Side-chain replacements in a minibinder against a universal stress protein

The starting design, an 83-residue minibinder rich in beta strands, lay against a universal stress protein from Alphaproteobacteria. It covered a helical patch and paired along one strand with an arginine-rich segment of the target. All structures and effects described here were computed, and none was confirmed by experiment.

Target: MYKHIMICTDGSELADKGVEHGLALAGQLGAKVTVLSVTEPLEPHVIQAAIHAGVDDPVIRYDQQIDEEMQRRFATITERAASYGVPLELVHEIDDFPAETIVRSARLKDCDLIVMSSHGRRGVQRLLLGSQTAEVVTHSQIPVLIVR

Starting design: EKEVILTFSKKELLEEIEKSENGKYFIKKVKLDSGKEVLLQISKSRDNQLYFQAFLIEDGELVEVPVVVDKNGKVIVLLIIKN

The predicted pose of the binder on its target:
């Protein structure tokens, strides 16, 4: 049924459940997987506040931390994908609009399923779905599997 | 390790966002018991739902940390234990 599954993760604990579910499903179906992580640039006022708090060049420091995190995240996912025998592509995009990036990337890569968690790293007040997941569900033209 | 960094009234935070320069978010600096600082980004959606993002400042580094909002309106950061 599904031949190319996009798994979206922001590295949160709940997103790890989404990765595990998506990899297991792909293994059962003989599907290939693209794992996508989208990160946002710092907001200007966060940069200003960090400078005021004594952080030298916050953009460079933050970019380095993101790079290190992506390396760890992708290494872990590679190990998990190997246990399921799943062909894997790993993608990191930087964009102000993560939900739009997810939907567009799935279309351009001809994915036929998006797998993501109900919530991510942002704190939200008692919503069924986090803001990015809700946006993906609203705008996706392909099925979305939400892992809770 | 978890640390509560803010207990909030939705009305008060929405009012602060309305008074902000951009009308979309503002930054609150919070000092932890350890002496470390967190920059808390407090934002609203079009539906006036609040969401939070946190950045830990430690040793000249800026690191995003996960945020949870509990049922009582407490904003909690999830910190990596460093020893």
């Amino acid at each position: 049924m599904y031949k190319h599954i996009m798994i979206c993760t922001d590295g949160s604990e709940l997103a790890d459940k989404g990765v595990e579910h998506g990899l297991a499903l792909a293994g059962q179906l003989g599907a290939k997987v693209t794992v996508l992580s989208v990160t946002e640039p710092l907001e200007p006022h966060v940069i200003q506040a960090a400078i005021h708090a004594g952080v030298d060049d916050p953009v460079i420091r933050y970019d380095q931390q993101i790079d290190e995190e992506m390396q760890r995240r992708f290494a872990t996912i590679t190990e998990r994908a190997a246990s399921y025998g799943v062909p894997l592509e790993l993608v990191h995009e930087i964009d102000d609009f993560p939900a739009e990036t997810i939907v567009r990337s799935a279309r351009l890569k001809d994915c036929d399923l998006i797998v993501m968690s109900s919530h991510g790293r942002r704190g939200v007040q008692r919503l069924l779905l986090g803001s990015q997941t809700a946006e993906v569900v609203t705008h996706s033209q392909i099925p979305v599997l939400i892992v809770r | 390790e978890k640390e509560v960094i803010l207990t909030f009234s939705k009305k008060e935070l929405l009012e602060e966002i309305e008074k902000s320069e951009n009308g979309k978010y503002f930054i609150k600096k919070v000092k932890l018991d350890s002496g470390k600082e967190v920059l808390l980004q407090i934002s609203k959606s079009r539906d006036n739902q609040l969401y939070f993002q946190a950045f830990l400042i430690e040793d000249g580094e800026l690191v995003e940390v996960p945020v949870v909002v509990d049922k009582n309106g407490k904003v909690i950061v999830l910190l990596i234990i460093k020893n």

Each variant carried several replacements in the binder and was compared with the reference, the best design up to that point.

The first variant combined Ile57Val and Leu62Ile. Ile57 had rested on target Val55, and Leu62 on target Leu42, Ala50 and Tyr62. The pair was predicted to be advantageous and entered the reference. Val57 only grazed the target, while Ile62 exchanged target Ala50 for Pro58, perhaps fitting this hydrophobic patch better.

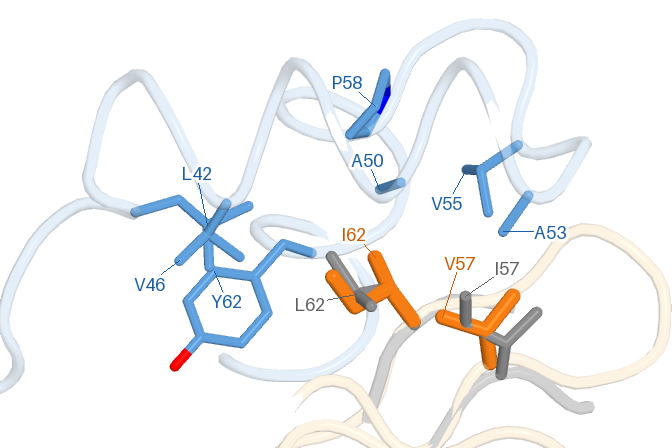
Leu62Ile and Ile57Val near target Leu42, Val55, Pro58 and Tyr62, with old side chains gray, new ones orange and target residues blue. Here and below, any dashes link polar atoms that lie close in one sampled model; some don't hold up in repeat predictions, and the text doesn't count them.

Leu39Ile, Glu64Trp and Val67Thr came next. Leu39 had covered target Ala49 and Ala50, Glu64 had formed a salt bridge and a backbone hydrogen bond with target Arg121, and Val67 had paired backbones with that arginine. The set was predicted to be severely damaging. No reliable binding mode emerged; losing the acid beside an arginine was one plausible cause.

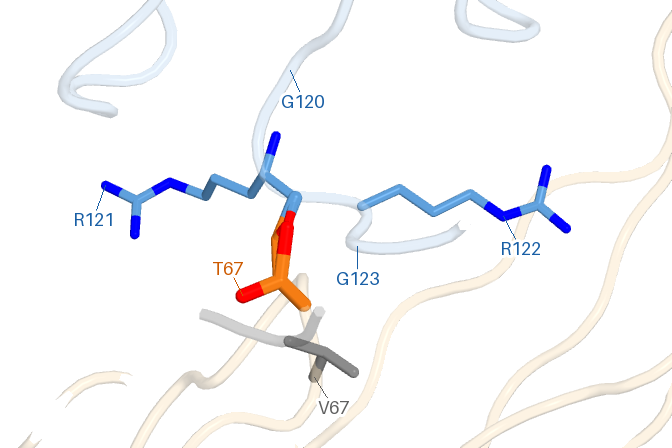
Val67Thr beside target Arg121, Arg122 and Gly123.

Gln41Tyr altered a residue that skimmed target Glu43 and Val46, and was joined by Val67Ile in the pairing strand. The prediction was that this was damaging. Tyr41 lay against target Val46, but Ile67 lacked the backbone bond to target Arg121, suggesting a looser pairing.

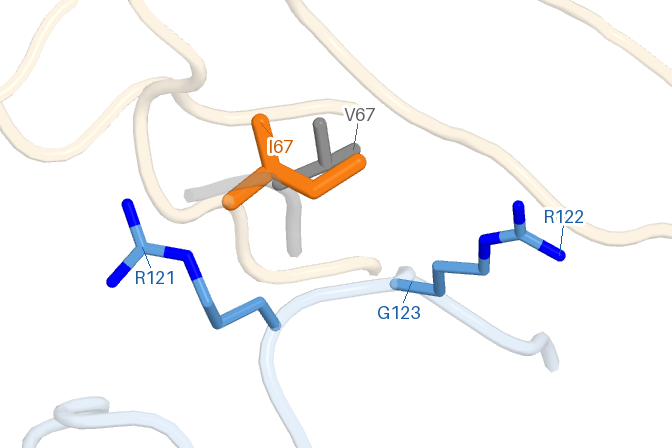
Val67Ile with target Arg121, Arg122 and Gly123.

Phe8Leu, Phe52Trp and Gly73His were combined. Phe8 had leaned on target Gln125, Gly73 had brushed it, and Phe52 had paired backbones with target Gly123. This variant was predicted to be damaging. Trp52 kept its bond, but Leu8 lost steady contact, and binder Glu64 and Pro66 lost backbone bonding and packing, respectively, with target Arg121. These losses may have been responsible.

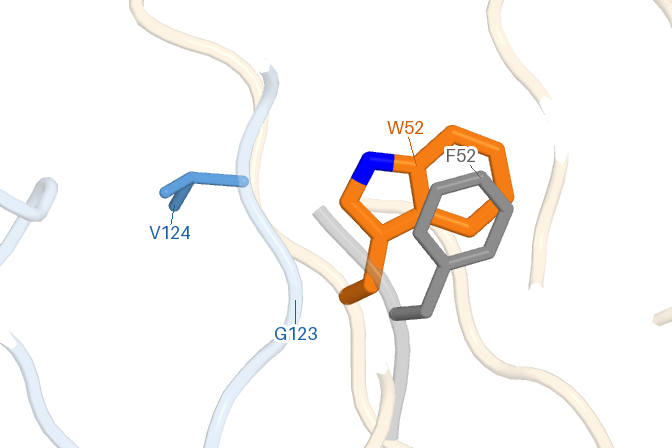
Phe52Trp next to target Gly123 and Val124.

Tyr51Phe removed the hydroxyl from a ring lying on target Arg122, and Val67Ile accompanied it. Together they were predicted to be strongly damaging. Phe51 turned to target Val124 and Ser131, while Ile67 retained the backbone bond. The contacts did not explain so large an effect.

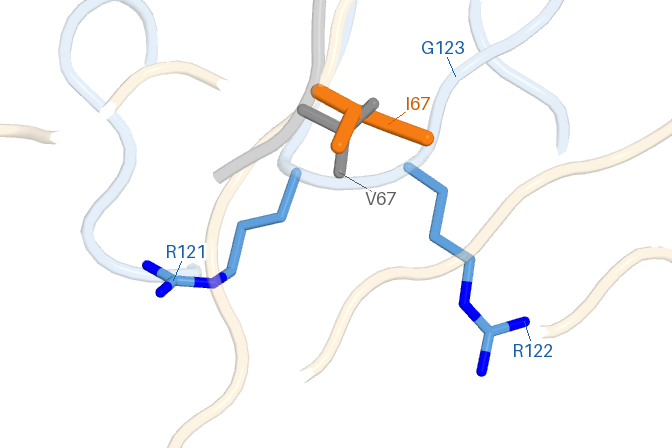
Val67Ile alongside target Arg121, Arg122 and Gly123.

Gln41Asn, Tyr51Leu and Glu61Asp followed. Gln41 had made only glancing contact, Tyr51 had lain on target Arg122, and Glu61 had formed a salt bridge with target Arg61. Predicted to be advantageous, all three were carried forward. Asn41 hydrogen-bonded to target His45, Leu51 met target Val124, and Asp61 kept the bridge, while binder Glu64 now bridged to target Arg122. The short amide and the aliphatic contact may both have helped.

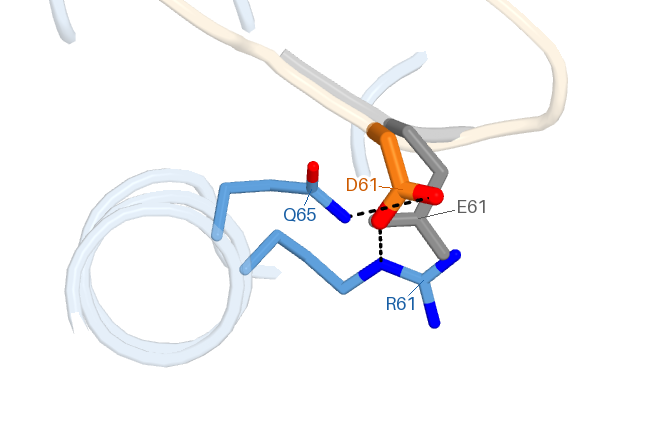
Glu61Asp with target Arg61 and Gln65.

Glu64Asp, Val67Gln and Lys71Tyr changed residues that made backbone hydrogen bonds to target Arg121 (the first two) and Arg126. The combination was predicted to be severely damaging, with no dependable placement of the binder. Aspartate preserves charge but shortens reach, and glutamine favors strands less than valine does; either could have mattered.

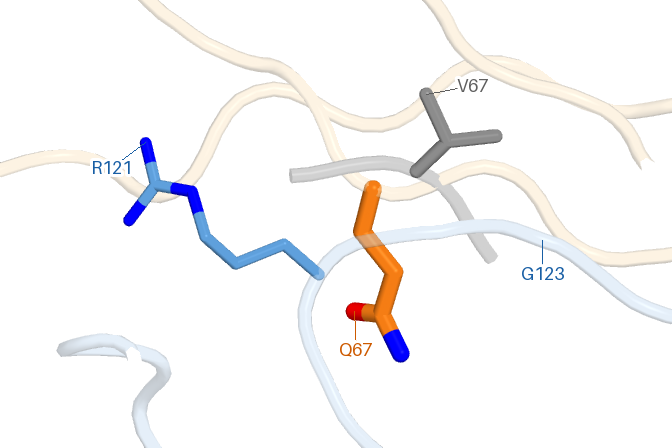
Val67Gln, overlaid on the earlier design's pose, near target Arg121 and Gly123.

Asp61Arg and Glu64Ala replaced the acids facing target Arg61 and Arg122, and Val69Asn replaced a residue lying along target Gly123 to Gln125. The predicted result was heavily damaging, and the complex could not be modelled with confidence. Removing both acids and placing arginine opposite arginine probably spoiled the charge match.

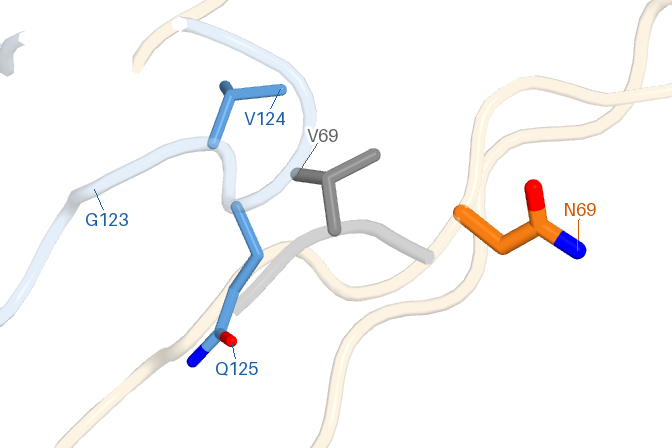
Val69Asn beside target Gly123, Val124 and Gln125.

The next variant contained Glu37Val, Asn41Lys and Asp61Glu. Glu37 had grazed target Ala53, Asn41 had bonded to target His45, and Asp61 had bridged to target Arg61. These replacements were predicted to be tolerated, with essentially no change, and the reference stood. Lys41 formed a salt bridge with target Glu43, and Glu61 kept its bridge while reaching target Gln65. One polar contact apparently could substitute for another.

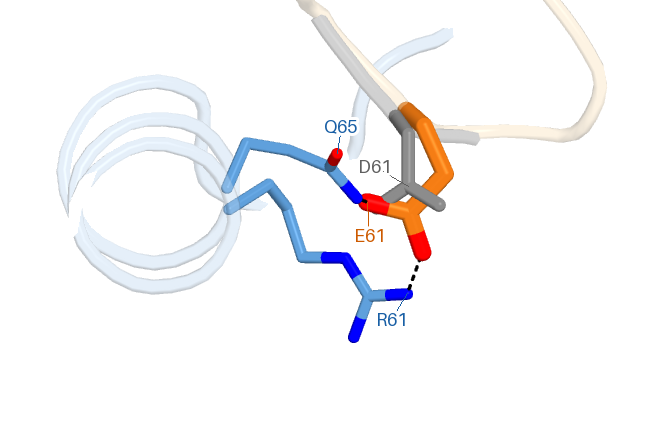
Asp61Glu facing target Arg61 and Gln65.

Leu39Glu, Leu50Val and Phe52Leu were then tested. Leu39 had covered the two target alanines, Leu50 had skirted target Gly123 to Gln125, and Phe52 had bonded to target Gly123. They were predicted to be severely damaging, leaving no credible complex. A carboxylate against alanine methyl groups would shed water without gaining a partner, which may have contributed.

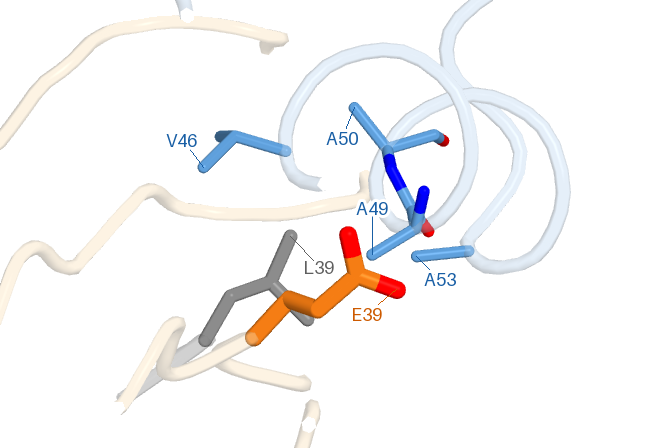
Leu39Glu, overlaid on the earlier design's pose, near target Val46, Ala49, Ala50 and Ala53.

Leu39Asn came with Gln53Glu and Glu64Tyr, which changed two residues touching target Arg122. The variant was predicted to be strongly damaging, and its placement was uncertain. A new acid at 53 apparently could not compensate for losing both the leucine over the alanines and the acid at 64.

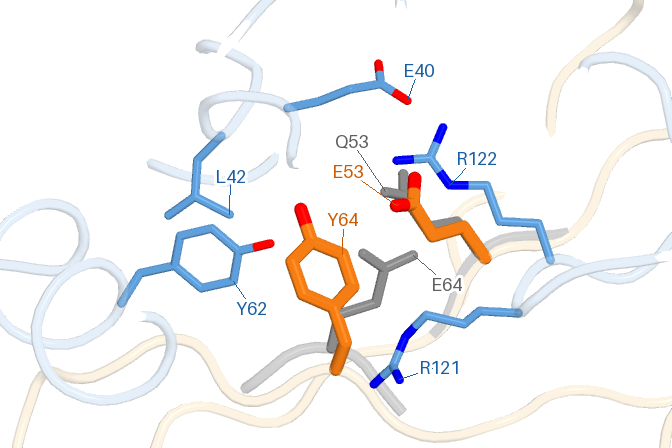
Glu64Tyr and Gln53Glu, overlaid on the earlier design's pose, near target Tyr62, Arg121 and Arg122.

Val67Ile was paired with Ile76Lys. Val67 had bonded to the backbone of target Arg121, whereas Ile76 had no steady target contact. This pair was predicted to be advantageous and was adopted. Ile67 now paired with target Arg121 and Gly123, and binder Val69 with target Gly123 and Gln125, although binder Phe52 released Gly123. Longer strand pairing probably explained the gain. Lys76 stayed clear of the target, but since Val67Ile had appeared in two damaging variants, isoleucine alone could not be credited.

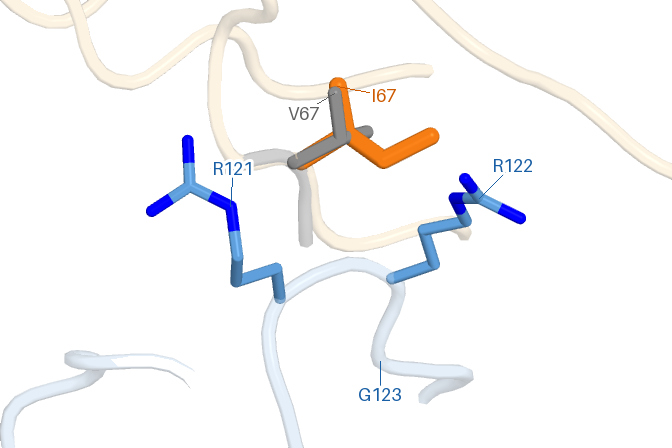
Val67Ile against target Arg121, Arg122 and Gly123.

Leu39Val and Ile62Val shortened side chains on the helical patch, and Val65Arg changed a loop residue grazing target Arg121. The trio was predicted to be severely damaging. No trustworthy arrangement was found, possibly reflecting thinner hydrophobic cover and a positive charge beside the target arginines.

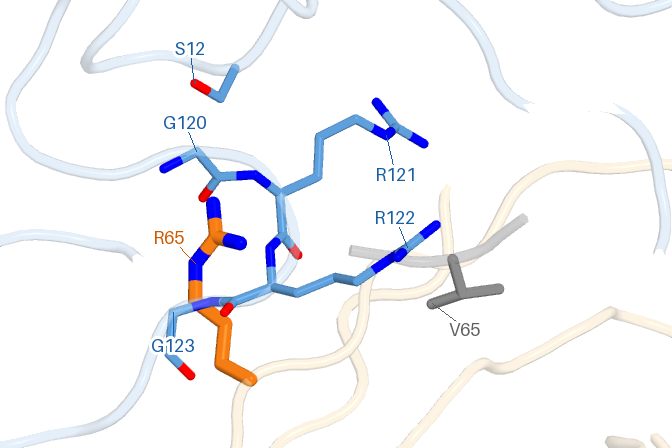
Val65Arg, overlaid on the earlier design's pose, near target Arg121 and Arg122.

Ile62Val was also tried with Pro66Asp. Ile62 had sat on target Leu42, Pro58 and Tyr62, and Pro66 on target Arg121. In the prediction this was strongly damaging. The binder shifted, Val62 moved to target Gln65, and Asp66 made no lasting contact. Valine may have been too small for the patch, or proline may have held the loop in shape.

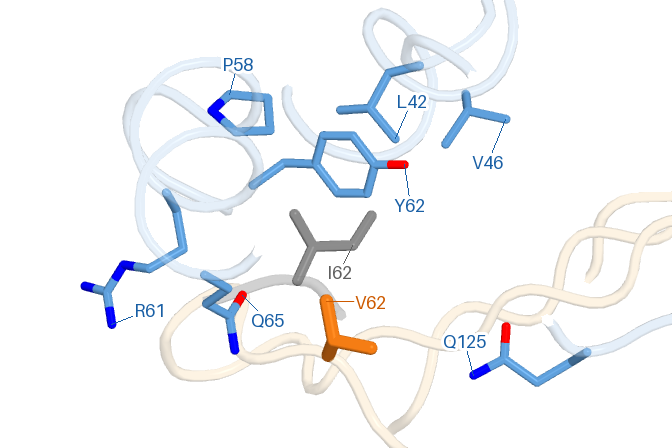
Ile62Val among target Leu42, Pro58, Tyr62 and Gln65.

Glu64Lys reversed the charge facing target Arg122, while Val68Met changed a residue brushing target Gly123 and Gln125. They were predicted to be heavily damaging. Lys64 lay on target Tyr62, Met68 merely skimmed target Arg121, and binder Ile67 lost its backbone bond to that arginine. Loss of the salt bridge, perhaps with repulsion, probably loosened the pairing.

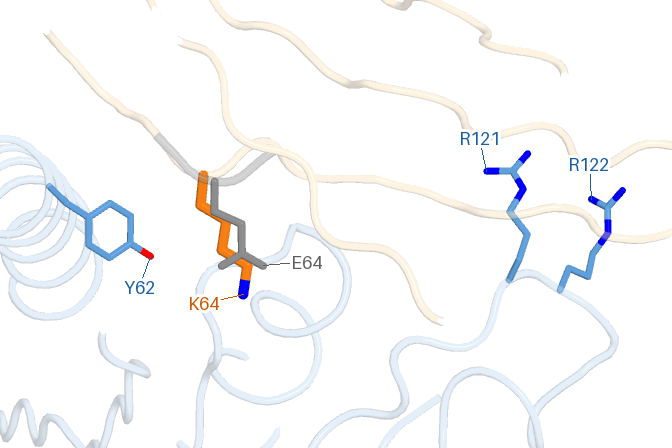
Glu64Lys near target Tyr62, Arg121 and Arg122.

Phe55Trp enlarged a ring seated on target Leu42, Val46 and Tyr62, and Gly60Glu added a side chain where the backbone had bonded to target Arg61. The effect was predicted to be severely damaging. Trp55 kept the same neighbors, but Glu60 lost the backbone bond, binder Ile62 left target Tyr62, and binder Glu64 lost its bonds to the arginines. Added bulk at either position may have displaced that strand.

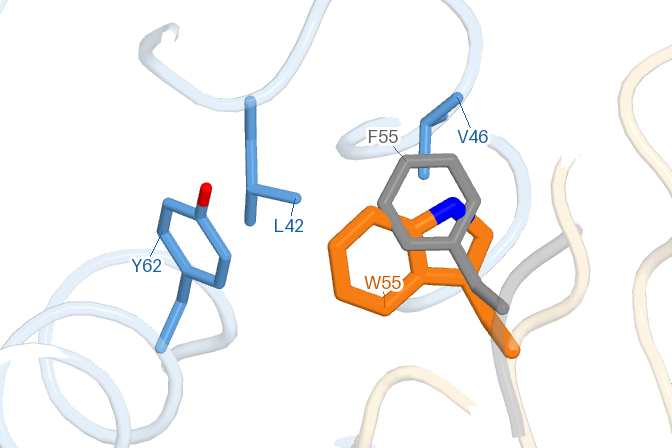
Phe55Trp against target Leu42, Val46 and Tyr62.

Tyr25Lys, Gly60Met and Glu64Leu replaced residues touching target His45, Arg61 and the Arg121–Arg122 pair, respectively. This variant was predicted to be strongly damaging. Lys25 bridged to target Glu43 and Met60 spread across the hydrophobic patch, but the binder shifted and the salt bridges from positions 61 and 64 disappeared. The new contacts apparently could not offset those lost.

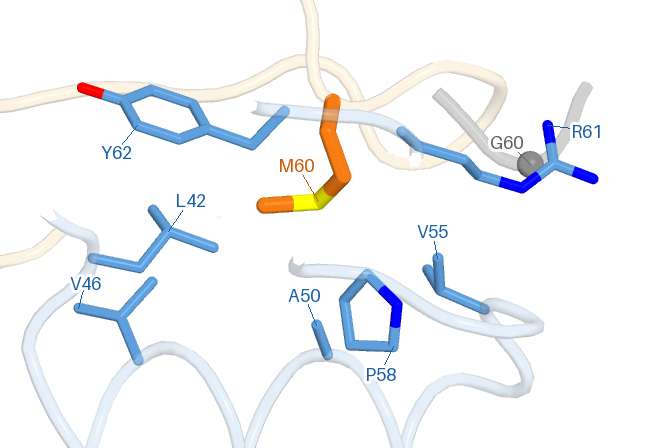
Gly60Met, with the old binder overlaid on the new pose, near target Leu42, Val55, Pro58, Arg61 and Tyr62.

The best design therefore carried Gln41Asn, Tyr51Leu, Ile57Val, Glu61Asp, Leu62Ile, Val67Ile and Ile76Lys. It was predicted to be far better than the start, with a confidently modelled interface.

Final design: EKEVILTFSKKELLEEIEKSENGKYFIKKVKLDSGKEVLLNISKSRDNQLLFQAFLVEDGDIVEVPIVVDKNGKVKVLLIIKN

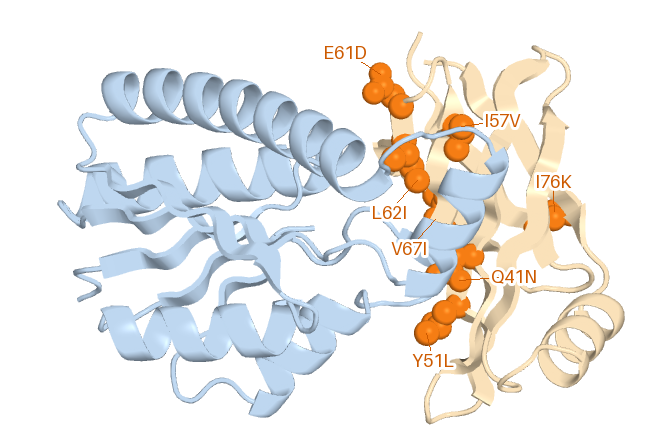
The final complex, with the target pale blue, the binder pale orange and side chains differing from the start as orange spheres.

On the helical patch, the predictions favored hydrophobic side chains of closely matched size: binder Leu39 over target Ala49 and Ala50, with Phe55 and Ile62 against target Leu42 and Tyr62. Binder position 41 accepted asparagine or lysine, each finding a polar partner. The target arginines favored acids, either aspartate or glutamate at binder position 61 and glutamate at 64. Branched hydrophobic residues at binder positions 67 and 69 suited backbone pairing with target Arg121 to Gln125.

The predictions argued against replacing binder Leu39, Gly60 or Glu64, shortening Ile62, or putting positive charge beside the target arginines. Because replacements were always made in groups, each of these preferences remained an inference.